An arginine sat on a strand of our target, the uncharacterized protein MTBMA_c00490 from Methanothermobacter marburgensis, offering a partner both its backbone and its charge.

The target's sequence was: MEVFDMKSFLGDEVIVRQSSGYSCGPAALATVLRNLGVHCSEAELAELAGTDESGTTMYGLILAATSKGVSARGVRMEISDLRRNHIAFVRYGDTAHYTVVLSVDDRNITLADPAMGRIRIRRDIFSKIFTGNVLVVEREED

We began from this 75-residue minibinder: NNYIKVNIELTEEQIEDPDLLKLMKILKKVLKEKYGEKDPEFQAIEVLEYTDDSIIVHVELENGKEYIATFKKKQ

Folding the sequences together gives this model.
């Protein structure tokens, strides 16, 4: 098996890591908001989104994003529709999880994952865990 | 080139519901217990193979060390 050069996929993006087993939603949103120039902590977003030990609903994340002055909406997408800063809803086995898309090319997806950090994964492998549900967060700028 | 290979046989309990999160936790435990990593944290992960028979990941730790881990079912 050919080993890929890890340095070719490394980046310097800041990834907000989840502080608990159930705070992946707020952490993912914090990463995206930071990329959009909006300063906010995971803890503040967790409070705004109503995060508890059961996790965070997409509706809760939409409310938190809106409270910070950005627009947010839940959308169903195919992998080919995914773009940087989309928050993908995935399932790691029975565990529901939010993860941030950093890039998509013809073979791979790179993720800023709140639990695991930077991940590079082939599109055909990602299709096994991707639910099709995406949170799209955009600035309301004209 | 500068990586260490790790082979991990999954137990029956681990096989019933393997997912990437659980596998990465198992890898951290193995690195700590058998490879001398005191507090292993991943800086980057590449998923090389993810089939019913085997899962292979290439990881870089925050300390710069690299491992290629293969997870297989017990025979």
């Amino acid at each position: 098996m050919e080993v890929f050069d890890m340095k070719s996929f490394l980046g310097d993006e800041v990834i907000v890591r989840q502080s608990s087993g159930y705070s992946c939603g707020p952490a993912a949103l914090a990463t995206v908001l930071r990329n959009l120039g909006v300063h906010c902590s995971e803890a503040e977003l967790a409070e705004l989104a109503g995060t508890d030990e059961s996790g965070t609903t997409m509706y809760g994340l939409i409310l938190a994003a809106t409270s910070k002055g950005v627009s947010a909406r839940g959308v169903r997408m195919e992998i080919s529709d995914l773009r940087r800063n989309h928050i993908a809803f995935v399932r790691y086995g029975d565990t529901a999880h939010y993860t941030v898309v950093l890039s998509v090319d013809d073979r791979n997806i790179t993720l800023a994952d709140p639990a695991m950090g930077r991940i590079r994964i082939r599109r055909d492998i990602f299709s096994k865990i991707f639910t099709g549900n995406v949170l799209v967060v955009e600035r309301e700028e004209d | 080139n500068n990586y260490i290979k790790v082979n991990i046989e999954l137990t029956e309990e681990q096989i019933e519901d393997p997912d990437l999160l659980k596998l990465m936790k198992i890898l951290k435990k193995v690195l700590k217990e058998k490879y001398g990593e005191k507090d292993p944290e991943f800086q980057a992960i590449e998923v090389l193979e993810y089939t019913d028979d085997s899962i292979i990941v290439h990881v870089e730790l925050e300390n710069g060390k690299e491992y290629i881990a293969t997870f297989k079912k017990k025979q």

That arginine was R120. The binder's second strand paired with the target's backbone there and at R118, while its second helix lay against target Y92 and M116. Every structure here was computed, and every effect on binding was a model's judgement of the interface, with nothing measured. Each mutant was built on the best design so far, which I'll call the baseline.

## Mutant 1: L48→F

Binder L48, on the second strand, touched target M1 and made a backbone hydrogen bond to R122. If phenylalanine was introduced, binding was predicted to stay about the same, so the baseline stood. The ring lay against target V3 and F4 and the bond survived, suggesting an even trade of hydrophobic contacts.

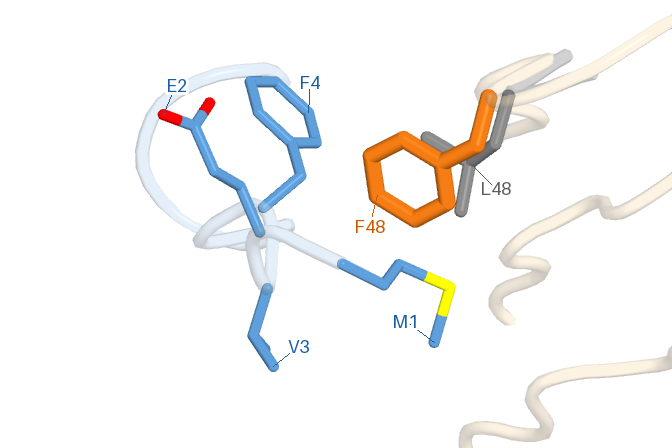
L48→F is shown near target M1, V3 and F4, with the old side chain gray, the new one orange and target residues blue. Throughout, dashed lines are the polar contacts of just the one model drawn; the text follows the consensus of the predictions, so the two can differ.

## Mutant 2: L21→M and E46→M

On the binder's second helix, L21 touched target Y92 and M116; on its second strand, E46 met target F4 and formed a salt bridge with R120. With both methionines in place, modelled binding was about level with the baseline. M21 reached target Y92 and H97, and M46 met F4, M6, F9 and R120. Broader packing may have offset the lost charge pair.

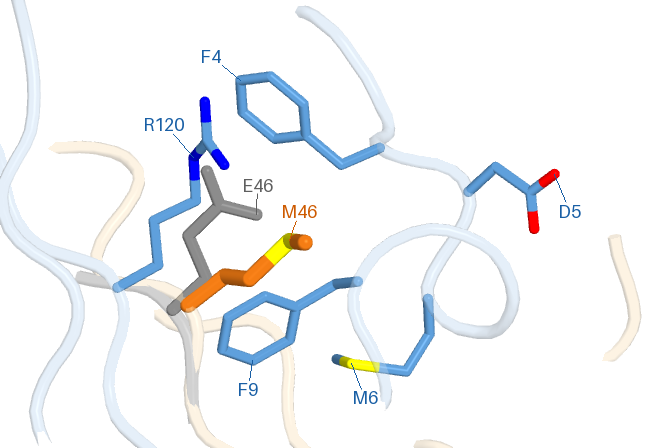
E46→M is shown with target F4, M6, F9 and R120.

## Mutant 3: V47→L

Binder V47 paired with the backbone of target R120 and nestled against I121 and I125. This mutant was computed to be affinity-lowering. Leucine kept those partners, but binder I45 lost target I119, and E46 lost its salt bridge. Valine's compact, branched shape suits strands, and the longer leucine perhaps nudged its neighbours out of position.

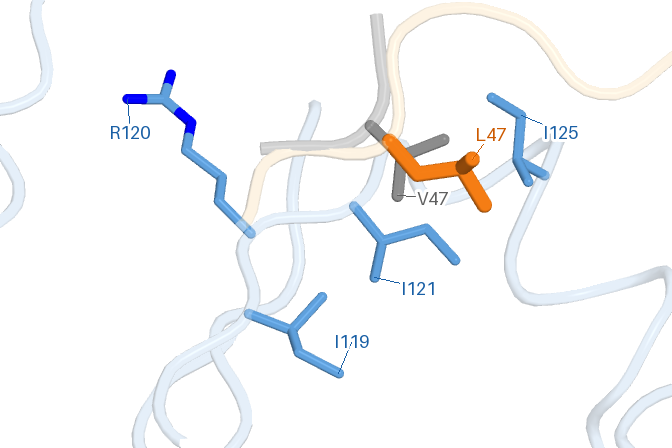
V47→L is shown with target I119, R120, I121 and I125.

## Mutant 4: H58→K

H58, on the binder's third strand, touched target V3 and M6 and hydrogen-bonded to the backbone of F4. If lysine went in, binding was expected to change little. It still touched target M6 and bonded to the backbone of V3 instead, so one hydrogen-bond donor apparently stood in for another.

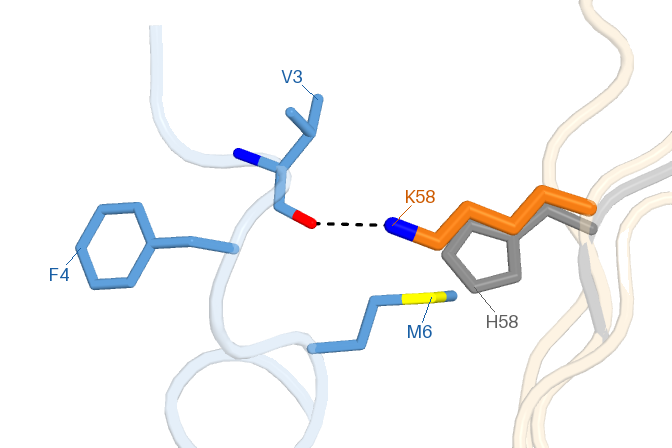
H58→K appears beside target V3, F4 and M6.

## Mutant 5: I45→F and V47→L

Along the binder's pairing strand, I45 rested on target M116 and I119, and V47 on I121 and I125. With both enlarged, predicted binding was weaker than for the baseline. Each kept its partners, yet the salt bridge to target R120 vanished again. Leucine alone had done that, so we could not blame the phenylalanine.

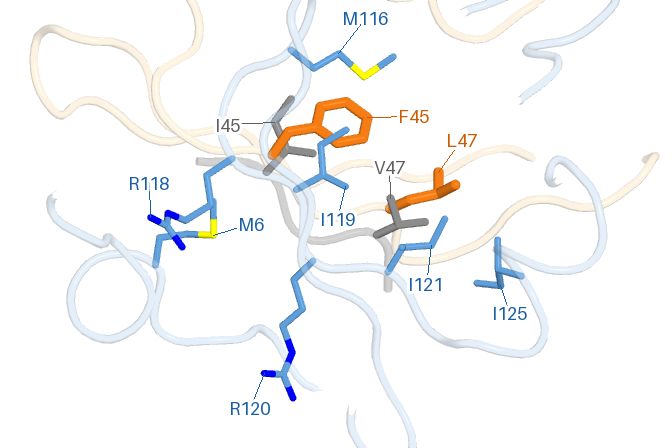
I45→F and V47→L appear with target M116, I119, R120, I121 and I125.

## Mutant 6: D19→N and I68→V

D19, in a binder loop, touched target Y92 and G93, while I68, on the fourth strand, touched target V3. The prediction classed this mutant as affinity-preserving. N19 hydrogen-bonded to the backbone of target Y92, and V68 shifted to M1. These conservative replacements seemed merely to rearrange contacts, and the starting design remained our baseline.

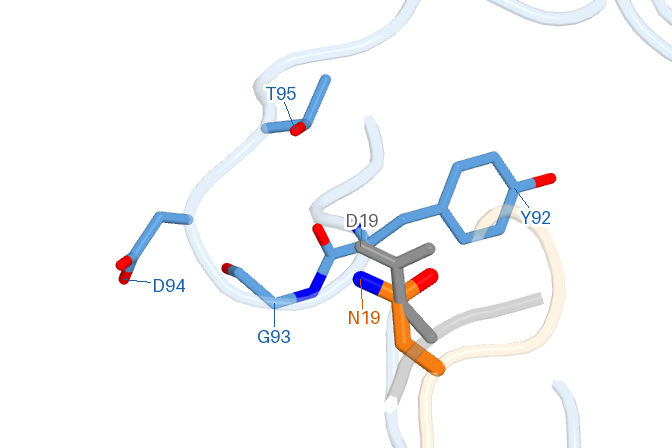
D19→N is drawn with target Y92, G93, D94 and T95.

## Mutant 7: E46→D

Recall that binder E46 touched target F4 and paired its charge with R120. If aspartate was introduced, binding was predicted to improve slightly, and this became the baseline. D46 gave up F4 but kept the salt bridge, while binder L20 gained target I119. A shorter acid may have let the partners settle together more comfortably.

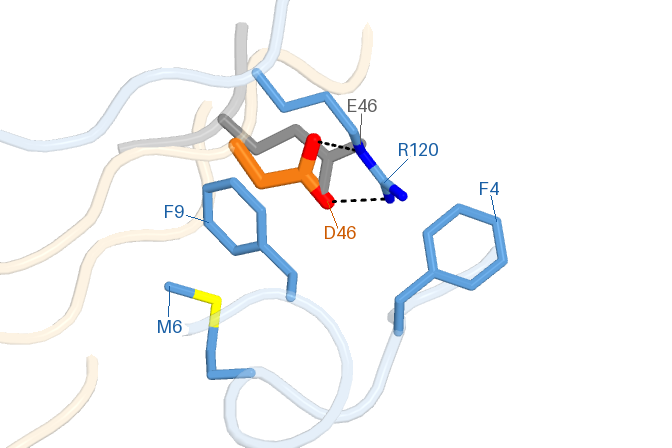
E46→D is drawn with target F4, M6, F9 and R120.

## Mutant 8: E41→P

In that baseline, the binder's loop residue E41 formed a salt bridge with target R17. With proline in place, computed binding was about the same. Proline only grazed R17, which suggested that this bridge contributed little, or that small packing gains elsewhere covered its loss.

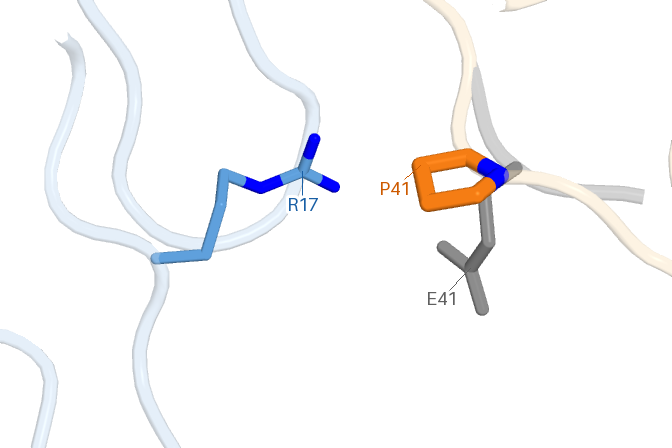
E41→P is shown beside target R17.

## Mutant 9: A44→E and D46→F

On the binder's second strand, A44 touched target F9 and D46 bridged to R120. The mutant was modelled as affinity-preserving and was not kept. The binder shifted, with F46 lying against target R120 and E44 forming salt bridges to R118 and R120. The new acid plausibly took over the old one's job.

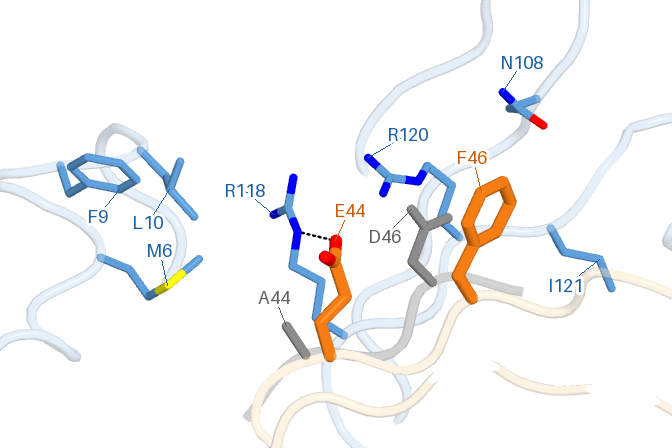
A44→E and D46→F are shown with target F9, R118 and R120.

## Mutant 10: N1→Q and D19→F

The binder's terminal N1 had no consistent partner, and D19 touched target Y92 and G93, hydrogen-bonding to the latter's backbone. If both replacements were made, binding was expected to improve slightly, so both were carried forward. Q1 merely brushed target V3 and F4, and F19 held no lasting contact in this model. The contacts did not explain the gain.

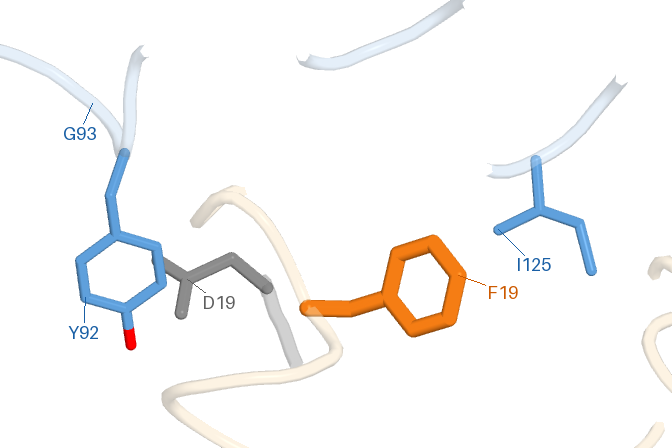
D19→F appears with target Y92, G93 and I125.

## Mutant 11: P18→A and L21→F

The binder's loop residue P18 had no regular target contact, whereas L21 lay on target Y92 and M116. With these replacements in place, predicted binding was stronger, and both joined the baseline. A18 still lacked a partner, but F21 spanned target Y92, H97, D113 and M116. The broad ring probably covered that surface better, although removing proline could also have relaxed the loop.

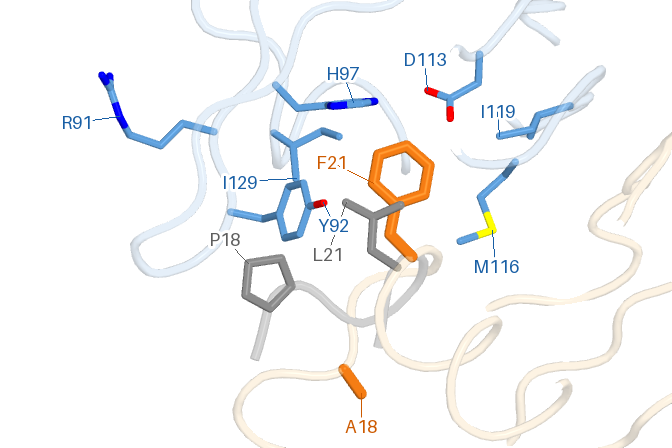
P18→A and L21→F appear with target Y92, H97, D113 and M116.

## Mutant 12: Q1→N and E60→F

Binder Q1 now hydrogen-bonded to target D5, and E60, on the third strand, touched target M6. This mutant was computed to preserve affinity, leaving the baseline unchanged. F60 covered target M6, F9 and L10, while N1 lost the hydrogen bond. A gain and a loss may have cancelled.

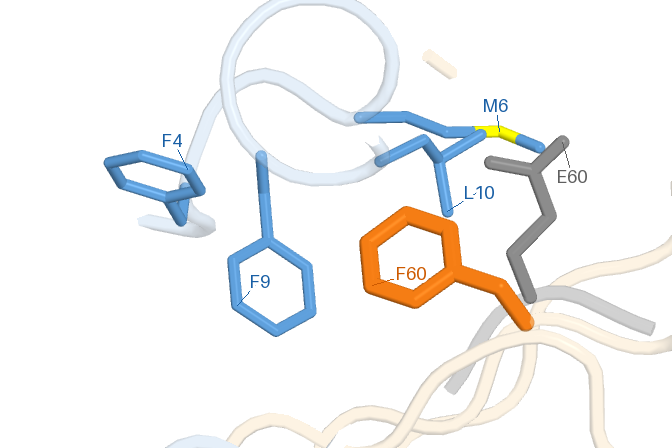
E60→F is drawn with target F4, M6, F9 and L10.

## Mutant 13: Q43→K

Binder Q43, on the second strand, paired with target R118 backbone to backbone. If lysine was introduced, binding was predicted to hold roughly steady. K43 made the same bond, presumably because main-chain pairing depended little on this side chain.

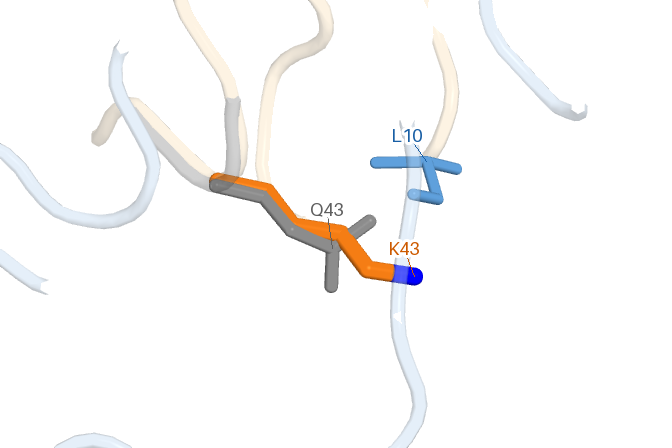
Q43→K is drawn beside target L10.

## Mutant 14: F21→T and E60→I

Binder F21 covered target Y92, H97, D113 and M116, and E60 touched M6. With threonine and isoleucine in place, modelled binding was weaker than for the baseline. T21 lost target H97 and D113, though I60 added L10. Trading a ring for a small polar residue poorly suited to helices was the likelier cause, but neither replacement was tested alone.

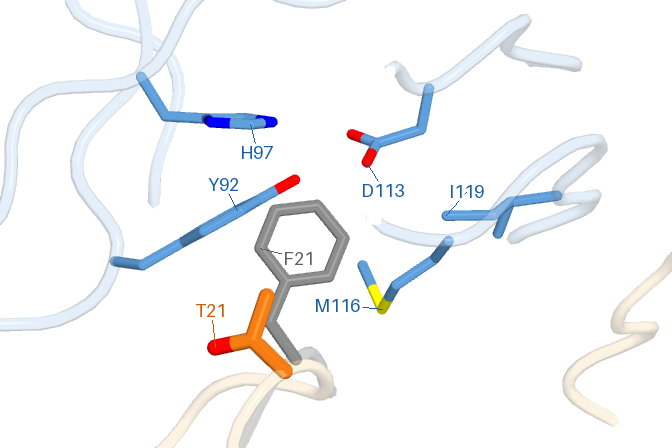
F21→T is shown with target Y92, H97, D113 and M116.

## Mutant 15: M24→H and H58→V

M24, on the binder's second helix, rested on target M116, and H58 on target F4 and M6. The prediction marked this mutant as strongly affinity-lowering. Both new residues kept those partners, but binder L20, F21 and F42 lost target I119, D113 and M116, respectively. A polar histidine may have disturbed the helix's packing, or valine may have substituted poorly at position 58; the contacts could not settle it.

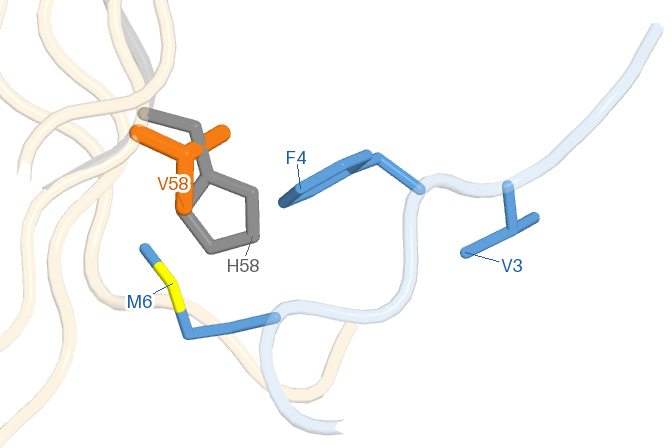
H58→V is shown with target V3, F4 and M6.

## Mutant 16: D46→G

Binder D46 lay against target R120 and held the salt bridge. If glycine took its place, binding was expected to weaken. G46 scarcely reached target F4 or R120. Earlier double mutants had tolerated methionine and phenylalanine here, so the likely trouble went beyond charge: glycine offered no side chain for packing and tends to loosen strands.

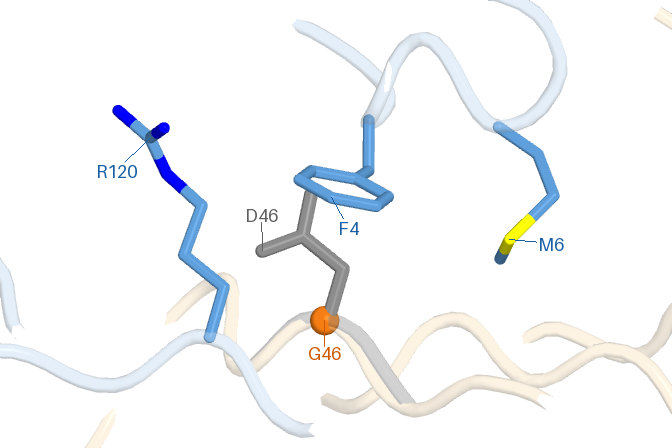
D46→G appears with target F4, M6 and R120.

## Mutant 17: E60→W

Binder E60 still touched only target M6. With tryptophan in place, predicted binding was slightly stronger, and the replacement was kept. W60 spread across target M6, F9 and L10, a hydrophobic patch that probably suited a ring better than an acid. Phenylalanine had reached the same residues without a gain, perhaps because it was smaller or came with Q1→N.

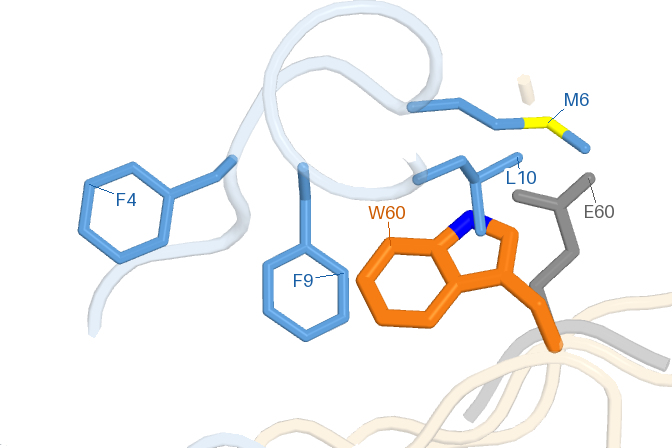
E60→W appears with target F4, M6, F9 and L10.

## What the target wanted

The best design overall was: QNYIKVNIELTEEQIEDAFLFKLMKILKKVLKEKYGEKDPEFQAIDVLEYTDDSIIVHVWLENGKEYIATFKKKQ

It carried N1→Q, P18→A, D19→F, L21→F, E46→D and E60→W. Its predicted binding was far better than the starting design's, and its interface was modelled with confidence.

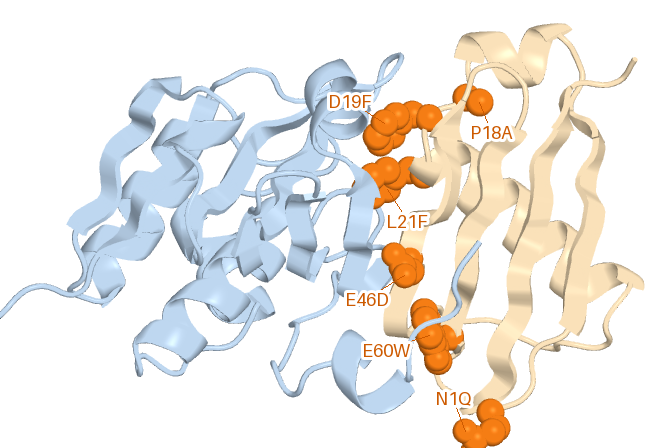
The final complex shows the target in pale blue and the binder in pale orange, with side chains changed from the start as orange spheres.

So what did the predictions favor? At the centre was a binder strand pairing with target R118 and R120 through positions 43, 45 and 47. It fared best with branched hydrophobic residues, I45 and V47, flanking a short acid, D46, that met the arginine's charge.

Around that strand, the predictions favored hydrophobic coverage: a ring at binder position 21 facing target Y92, H97 and M116, methionine at 24 against M116, and, more modestly, tryptophan at 60 over M6, F9 and L10. In the final model, binder F19 also rested on target Y92, I125 and I129. Binder positions 41, 43, 48 and 68 tolerated the replacements tried.

The predictions argued against leucine at binder position 47 and glycine at 46. Threonine at 21, histidine at 24 and valine at 58 also looked worth avoiding, though each was seen only alongside another replacement.